Fitting a minibinder to an RNA polymerase sigma factor

The site on this RNA polymerase sigma factor from Proteinivoraceae mixes oily and aromatic side chains with acids, bases and amides. A binder has to cover nonpolar surface while leaving the polar groups beside it in reach of water or a suitable partner. The starting point was a helical minibinder of 78 residues, and a script chose the replacements, making each set on the best design so far, called the working design. All structures and binding effects here were computed, and only experiments could confirm them.

Target sequence: MDLLISQCQMGDMEAFNKLIENYKNIALKMAYGLTGSIHEAEDLIQEAFIRVFKYIKNYKGDSNFTTWLYQIILNVYRDSYKKTQKIMVVSWDNVCDKIKNLSCPSIDLELKELQGSFIQQLEKLPQLTQKAILLKDYYGFSYEEISKILQCSIDSVKTRLYRGRKYLQKNLPF

Starting binder sequence: MSSSEKRKEALKILRERLAEAEEELANANDDDDDDDDDDDDRRRRRRRRRRRAAQIFAAMQFLQTVINILEDVSDDEQ

Folding the sequences together gives this model.
């Protein structure tokens, strides 16, 4: 475990300020990836670092700190739509385009086949099922949150997720 | 090999690639030590670094999405 993180866990405010400076740029990049807006990303990371301060004692070092930070940022992102009671505007085509256009070195040739097949198979599912899968498995919303976003019953969300996931498990190349 | 064993193998590979993407994102932040004083070149490099980080992050989200589908994992409501 990083000494700086250990000092933050003990409540050291100077260590926490240094942690912010060390991780601010990567947190901003993560938040920009979610929001598409630099101004929204800046607001998001302000709240995210408040939560880091509150919850860093719970960080056990069983994952990379940047992964743990990402989970906090994603939680803040989802919570912002709950608190404003805004219907989440998700560009489903934009998410699909992001997946189609992955050019990261961590995506090797075998995973490129999976990437293409994933989009192909996802597009064959009914639209509400596609949205349910993305909201649940891509964004991490709860069934209750998805029910509100899609304006359908929780039972419908569960059924769509079950059937859609089973279809994808069967039809993705492994 | 059974379909259950194929799924376990795929999950192992996907988790390994996710860990690599996490390291790549962390290393992309470290690669910014070379500072050039040319303002236009600095702006172009900052935009490139932002695009690179966004690409790595999108790959992480994709990998995690497929992992979630294969594990049949949902939040606490299952």
């Amino acid at each position: 475990m990083d000494l700086l993180i250990s000092q933050c866990q003990m409540g050291d405010m100077e260590a926490f300020n240094k942690l912010i400076e060390n991780y601010k740029n990567i947190a901003l990049k993560m938040a920009y990836g979610l929001t598409g807006s630099i101004h929204e990303a800046e607001d998001l990371i302000q709240e995210a670092f408040i939560r880091v301060f509150k919850y860093i004692k719970n960080y056990k070092g069983d994952s990379n700190f940047t992964t743990w930070l990402y989970q906090i940022i994603l939680n803040v992102y989802r919570d912002s739509y709950k608190k404003t009671q805004k219907i989440m505007v998700v560009s489903w085509d934009n998410v699909c385009d992001k997946i189609k256009n992955l050019s990261c070195p961590s995506i090797d040739l075998e995973l490129k086949e999976l990437q293409g097949s994933f989009i192909q198979q996802l597009e064959k599912l009914p639209q509400l099922t596609q949205k349910a899968i993305l909201l649940k498995d891509y964004y991490g919303f709860s069934y209750e949150e998805i029910s509100k976003i899609l304006q359908c019953s929780i039972d419908s969300v569960k059924t769509r997720l079950y059937r859609g996931r089973k279809y994808l498990q069967k039809n993705l190349p492994f | 090999m059974s379909s259950s064993e194929k799924r376990k193998e795929a999950l192992k590979i996907l988790r390994e690639r996710l860990a690599e993407a996490e390291e790549e994102l962390a290393n992309a932040n470290d690669d910014d030590d070379d500072d050039d004083d040319d303002d236009d070149d600095r702006r172009r490099r900052r935009r490139r670094r932002r695009r690179r980080a966004a690409q790595i992050f999108a790959a992480m989200q994709f990998l995690q999405t497929v992992i979630n589908i294969l594990e049949d994992v949902s939040d606490d409501e299952q």

The first variant was Q61M/L63R/T65V, all in the binder's second helix. Gln61 had hydrogen-bonded to target Tyr70 and Tyr138, Leu63 had grazed target Ile107 and Leu111, and Thr65 had bonded to the backbone of target Asp137. The variant ranked far worse. The model could not place it reliably, so there were no new contacts to read. Lost hydrogen bonds or a charge beside nonpolar residues could each have been responsible.

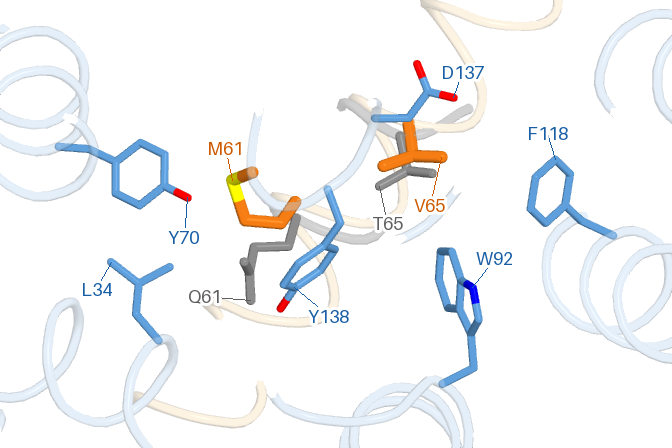
T65V and Q61M near target Tyr70, Asp137 and Tyr138, with old side chains in gray, new ones in orange and target residues in blue. Dashes in these pictures mark polar contacts in a single prediction; a bond that most other predictions lack is treated as absent in the text.

In R17I/L70S/D75Y, the binder gave up Arg17, a first-helix residue salt-bridged to target Asp108, and Leu70, a second-helix residue resting against target Gln169 and Phe174. Its Asp75 had only brushed target Tyr143. Binding was predicted to weaken greatly. Ile17 met target Ile107 and Glu110, and Tyr75 reached target Thr159 and Tyr162, but Ser70 left target Phe174. The new contacts apparently could not repay the lost salt bridge and nonpolar cover.

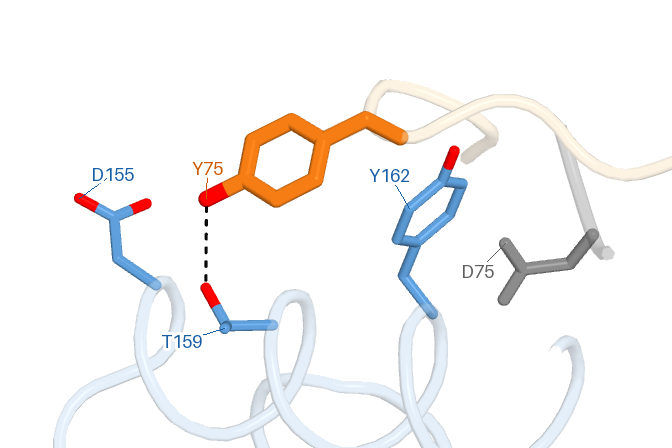
D75Y beside target Asp155, Thr159 and Tyr162, with the old binder laid onto the new pose.

A53E/Q61M/I69V altered the second helix, where Ala53 lay against target Lys29, Gln61 bonded to the target tyrosines, and Ile69 sat among target Phe118, Asp137, Arg165 and Leu168. The ranking was essentially unchanged, and the starting design was kept. Val69 held the same neighbors, Met61 lay against the tyrosines without hydrogen bonds, and Glu53 made little contact. This tolerance of methionine suggested that the first variant's trouble lay at position 63 or 65.

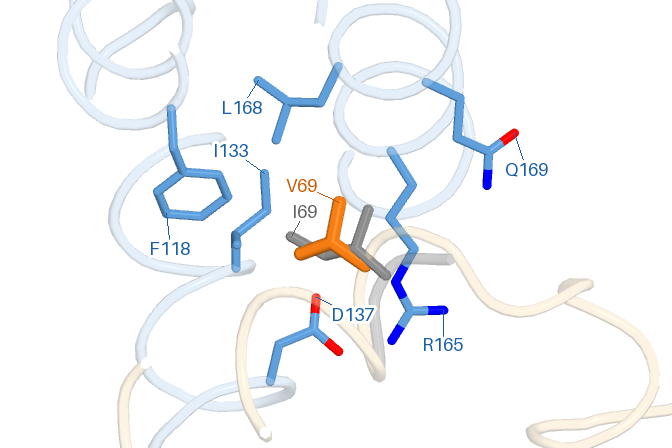
I69V among target Phe118, Ile133, Asp137, Arg165, Leu168 and Gln169.

Next came E24M/F57Y/F62Y. Glu24, in the first helix, had hydrogen-bonded to target Ser106. In the second, Phe57 had covered target Met30, Gly33, Leu34 and Tyr70, while Phe62 occupied a pocket of target Ile99, Leu102, Leu114, Gln115 and Phe118. By the model, this variant was less likely to bind. Met24 lost the hydrogen bonds and Tyr57 retained only target Tyr70, while Tyr62 stayed in the pocket and bonded to the backbone of target Gln115. Added hydroxyls may have suited these oily surroundings poorly, though the loss at position 24 could also explain the result.

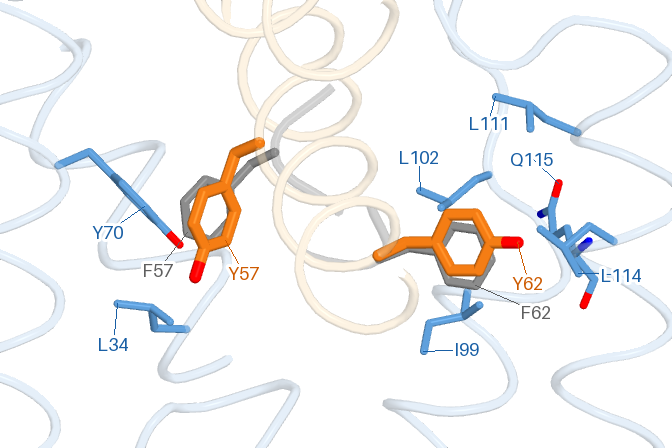
F62Y and F57Y with target Leu34, Tyr70, Ile99, Leu102, Leu114 and Gln115.

E20K/E22Q/I69R changed two first-helix glutamates, lightly touching target Ser106 and Asn64 respectively, along with Ile69 beside target Phe118 and Arg165. It ranked far below the working design, and no dependable complex emerged. Arginine at 69 was the likeliest cause, since it would bring a long, positive side chain into a partly oily site already bordered by an arginine.

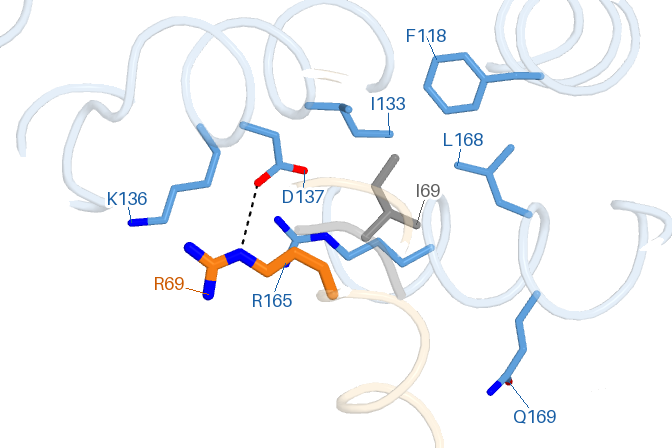
I69R near target Phe118, Asp137, Arg165 and Leu168.

With L25F/A58E/T65K, binder Thr65 was again replaced where it met target Asp137 and Tyr138. Leu25 and Ala58 had only skimmed target Ile26 and Leu102, respectively. The model judged binding much less likely and found no trustworthy arrangement of the chains. Both variants lacking Thr65 had ended this way, hinting that a small polar residue suited the spot, although neither changed it alone.

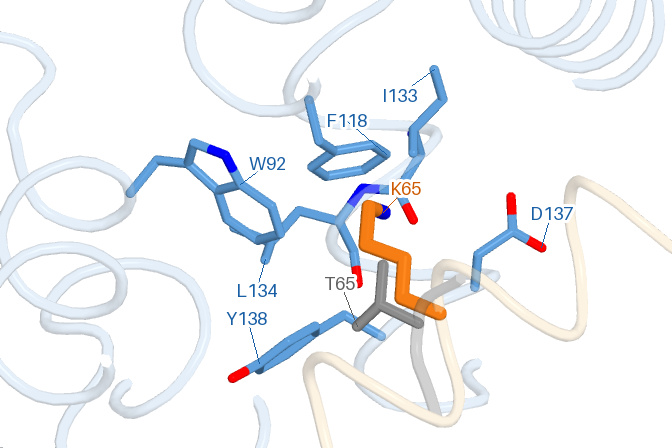
T65K near target Trp92, Phe118, Asp137 and Tyr138.

F57H/Q61M/E77D replaced binder Phe57 on the target's Met30 patch, Gln61 at the target tyrosines, and Glu77, which had no lasting partner. Predicted binding held about level, so nothing was carried forward. His57 kept target Met30 and Tyr70 while releasing Gly33 and Leu34, and Met61 again lay against the tyrosines. The released edge of the patch seemed dispensable.

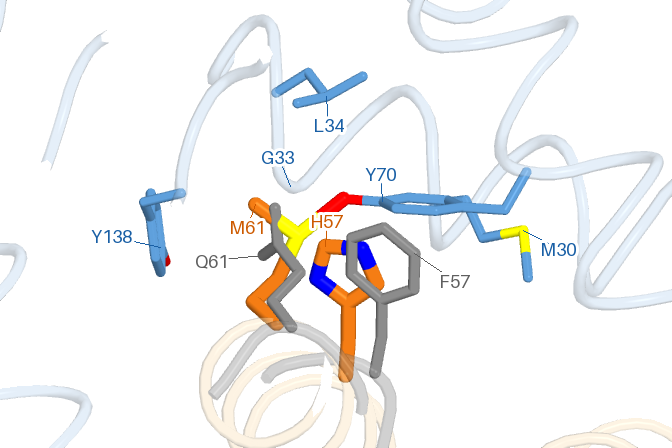
F57H and Q61M with target Met30, Gly33, Leu34, Tyr70 and Tyr138.

R50W/Q55T/F62L fell within the second helix. Arg50 had brushed target Lys29, Tyr32 and Ile38, Gln55 had hydrogen-bonded to target Ser103, and Phe62 had filled its pocket. This combination ranked worse. Trp50 spread over target Leu28, Lys29 and Tyr32, but Thr55 lost the hydrogen bond, and Leu62 no longer reached target Ile99 or Leu114. Leucine was probably too small to stand in for the ring.

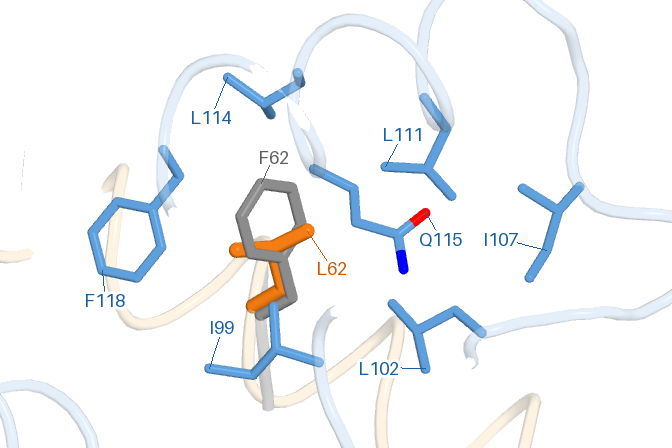
F62L among target Ile99, Leu102, Leu111, Leu114, Gln115 and Phe118.

A10M/L25M/F62V involved the same pocket residue, plus binder Ala10, which lay against target Phe174, and Leu25, at the fringe of target Ile26. A large weakening of binding was predicted. The complex was too uncertain to interpret, but valine would be expected to leave still more of the pocket empty than leucine. The methionines may also have contributed.

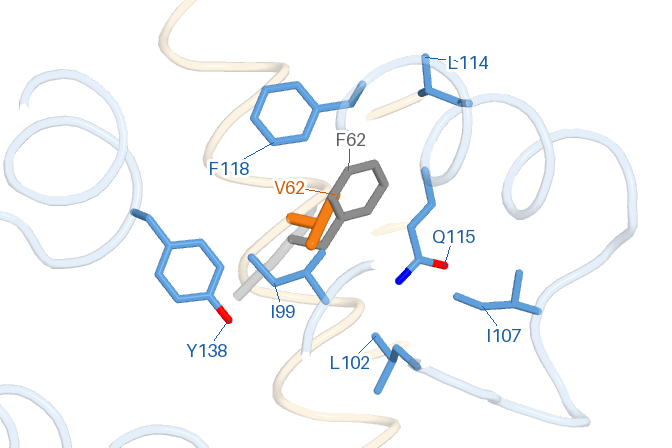
F62V with target Ile99, Leu102, Leu114, Phe118 and Tyr138.

R50K/F62L/S74H paired replacement of the pocket's phenylalanine with changes to two marginal binder residues, Arg50 near target Lys29 and Ser74 near target Lys136, Tyr143 and Arg165. The variant was less likely to bind, by the model. Neither Lys50 nor His74 held a contact, and Leu62 again missed target Ile99 and Leu114. Seeing the same loss in different company strengthened the case for phenylalanine.

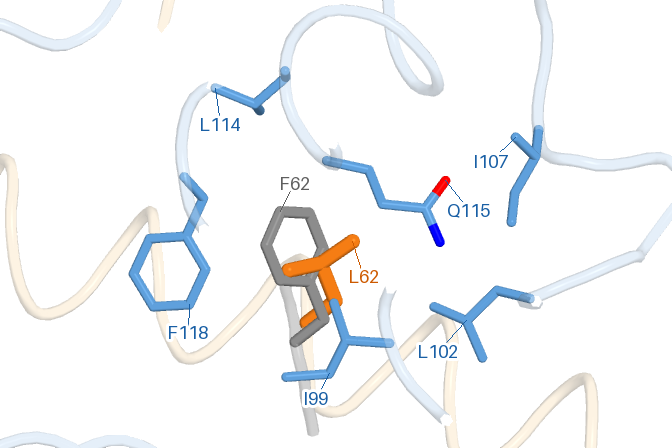
F62L beside target Ile99, Leu102, Ile107, Leu114 and Phe118.

In E22D/R50E/F57M, binder Glu22 had been only loosely near target Asn64 and Thr67, and Arg50 near target Lys29, whereas Phe57 had covered the target's Met30 patch. The variant ranked better and became the working design. Asp22 hydrogen-bonded to target Thr67 and the Asn64 backbone, Glu50 bonded to target Asn25, and Met57 lay across target Met30, Thr66, Thr67 and Tyr70. Binder Asn29 also gained a bond to target Thr66. Flexible methionine may have let this polar region settle together, but no single replacement could be credited.

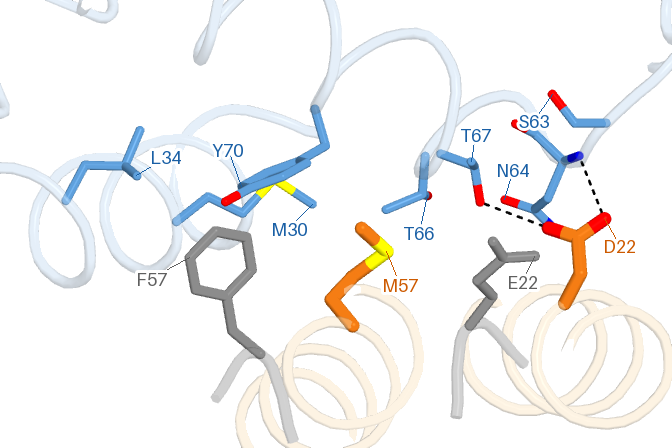
F57M and E22D with target Met30, Asn64, Thr66, Thr67 and Tyr70.

On that background, I69W/D72E/V73S altered the far end of the second helix. Ile69 had nestled by target Phe118, Ile133 and Asp137, Asp72 had formed a salt bridge with target Arg165, and Val73 had leaned on target Lys166 and Gln169. The ranking fell sharply. Glu72 preserved the bridge, but Trp69 traded target Ile133 and Asp137 for Leu172, and Ser73 made only faint contact. An oversized ring and the loss of nonpolar bulk at 73 were both plausible causes.

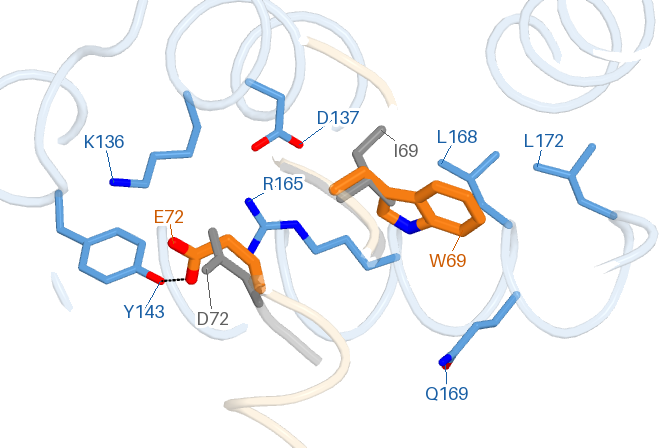
I69W and D72E near target Asp137, Arg165, Leu168, Gln169 and Leu172.

D33I/D72G/V73I replaced Asp33, a binder loop residue with no regular partner, together with Asp72 at target Arg165 and Val73 at target Lys166 and Gln169. It was predicted to strengthen binding, and all three replacements entered the working design. Ile33 stayed free and Gly72 gave up the salt bridge, while Ile73 extended its contact to target Arg165. Binder Ser3 gained hydrogen bonds to target Gln169 as Ile69 lost its own. Covering the hydrocarbon stems of the target's basic residues may have been worth more than the ion pair.

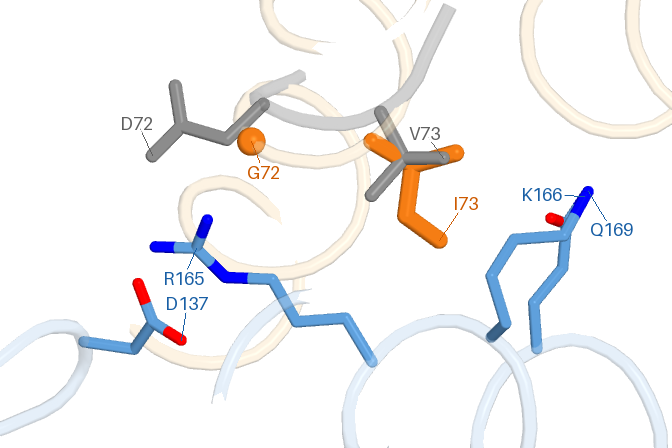
V73I and D72G beside target Asp137, Arg165, Lys166 and Gln169.

Before A21Q/E23A/A54V, binder Ala21 had grazed target Ser106, Glu23 had lacked a steady partner, and Ala54 had rested on target Lys29. The model found binding about equally likely, and the working design stood. Val54 kept the same contact, while Gln21 and Ala23 held none, as might be expected at the rim of an interface.

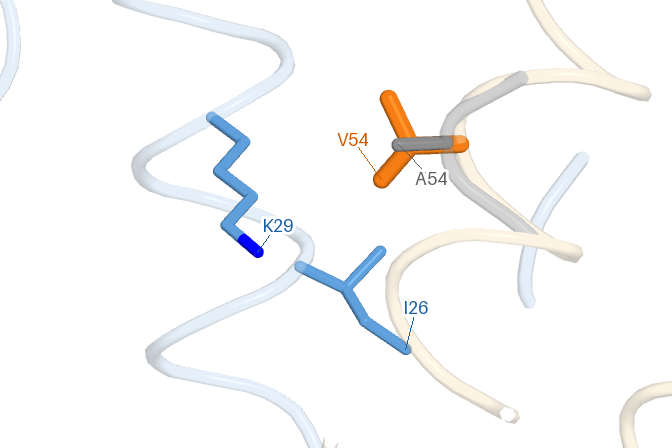
A54V next to target Ile26 and Lys29.

R17A/D22N/L70Q changed binder Arg17, by then salt-bridged to target Asp108 and Glu110, Asp22, bonded to target Thr67, and Leu70, against target Gln169 and Phe174. It ranked worse. Asn22 found hydrogen bonds to target Asn64, but Ala17 merely touched target Ile107, and Gln70 lost target Phe174. The salt bridges, the leucine's cover or both probably mattered, but positions 17 and 70 had again changed together and could not be separated.

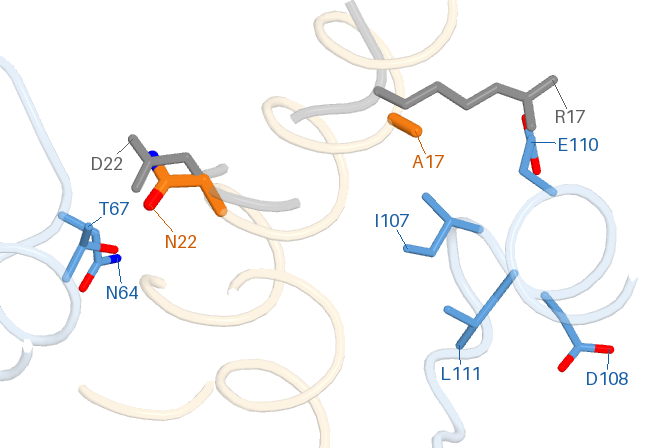
D22N and R17A with target Asn64, Thr67, Ile107, Asp108 and Glu110.

In R46D/L63F/I73M, all on the second helix, Arg46 had bonded to the backbone of target Glu21, Leu63 had met target Leu111, and Ile73 had covered target Arg165, Lys166 and Gln169. Weaker binding was predicted. Phe63 added target Ser106 and Ile107, and Met73 added target Tyr162, but Asp46 lost contact. Polar links from binder Ser3 to target Gln169 and binder Glu77 to target Lys166 also vanished, perhaps outweighing the broader packing.

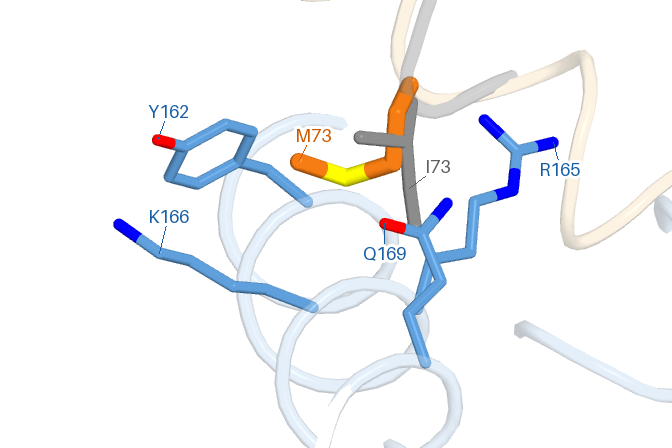
I73M among target Tyr162, Arg165, Lys166 and Gln169.

S3A/A58N/A59V replaced binder Ser3, hydrogen-bonded to target Gln169, Ala58, just within reach of target Leu102, and Ala59, against target Ile107. The ranking scarcely moved, and the replacements were not kept. Ala3 retained the backbone bond, Asn58 met target Lys98, and Val59 added target Leu102 and Cys104. The contacts did not explain why this extra coverage brought no gain.

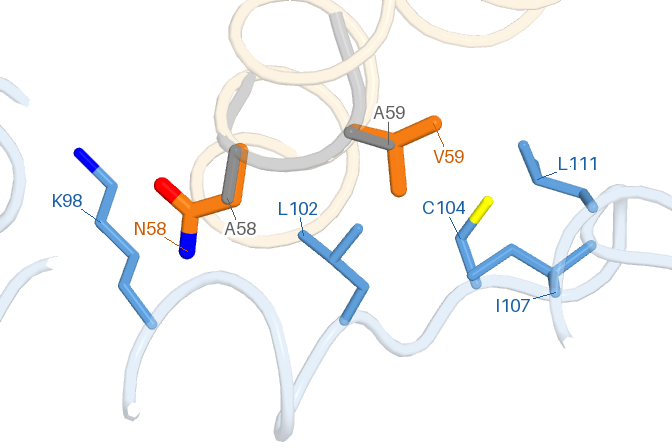
A59V and A58N near target Lys98, Leu102, Cys104 and Ile107.

The best design overall carried E22D/D33I/R50E/F57M/D72G/V73I. It ranked far better than the start, and its interface was predicted with confidence.

Final binder sequence: MSSSEKRKEALKILRERLAEADEELANANDDDIDDDDDDDDRRRRRRRRERRAAQIMAAMQFLQTVINILEGISDDEQ

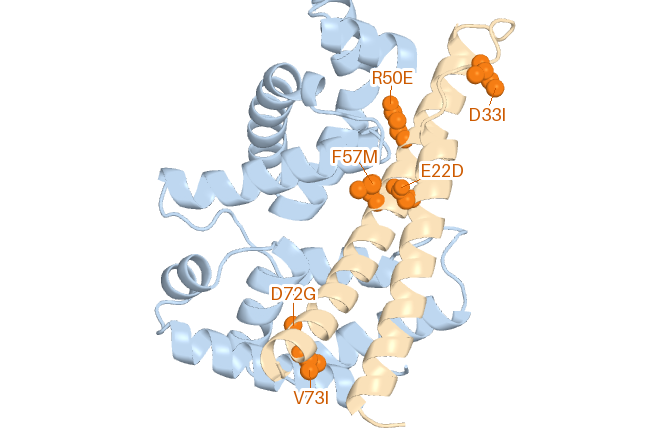
The whole final complex, with the target in pale blue, the binder in pale orange and side chains that differ from the start as orange spheres.

Because replacements always came in groups, the preferences of single positions remained inferences. The predictions favored a closely fitted nonpolar face on the binder's second helix: phenylalanine at 62 in the pocket around target Ile99, Leu114 and Phe118, isoleucine or valine at 69, leucine at 70 against target Phe174, and isoleucine at 73 along target Arg165 and Lys166. Around that face they favored threonine at 65, arginine at 17 facing target Asp108 and Glu110, and binder Asp22, Glu50 and Met57 as a set. Positions 57 and 61 allowed some variety, and the salt bridge from 72 was expendable. The predictions disfavored variants that shrank Phe62, put a charge or a large ring at 69, replaced Thr65, or made 70 or 73 polar, and extra contacts at the rim did not make up for such changes.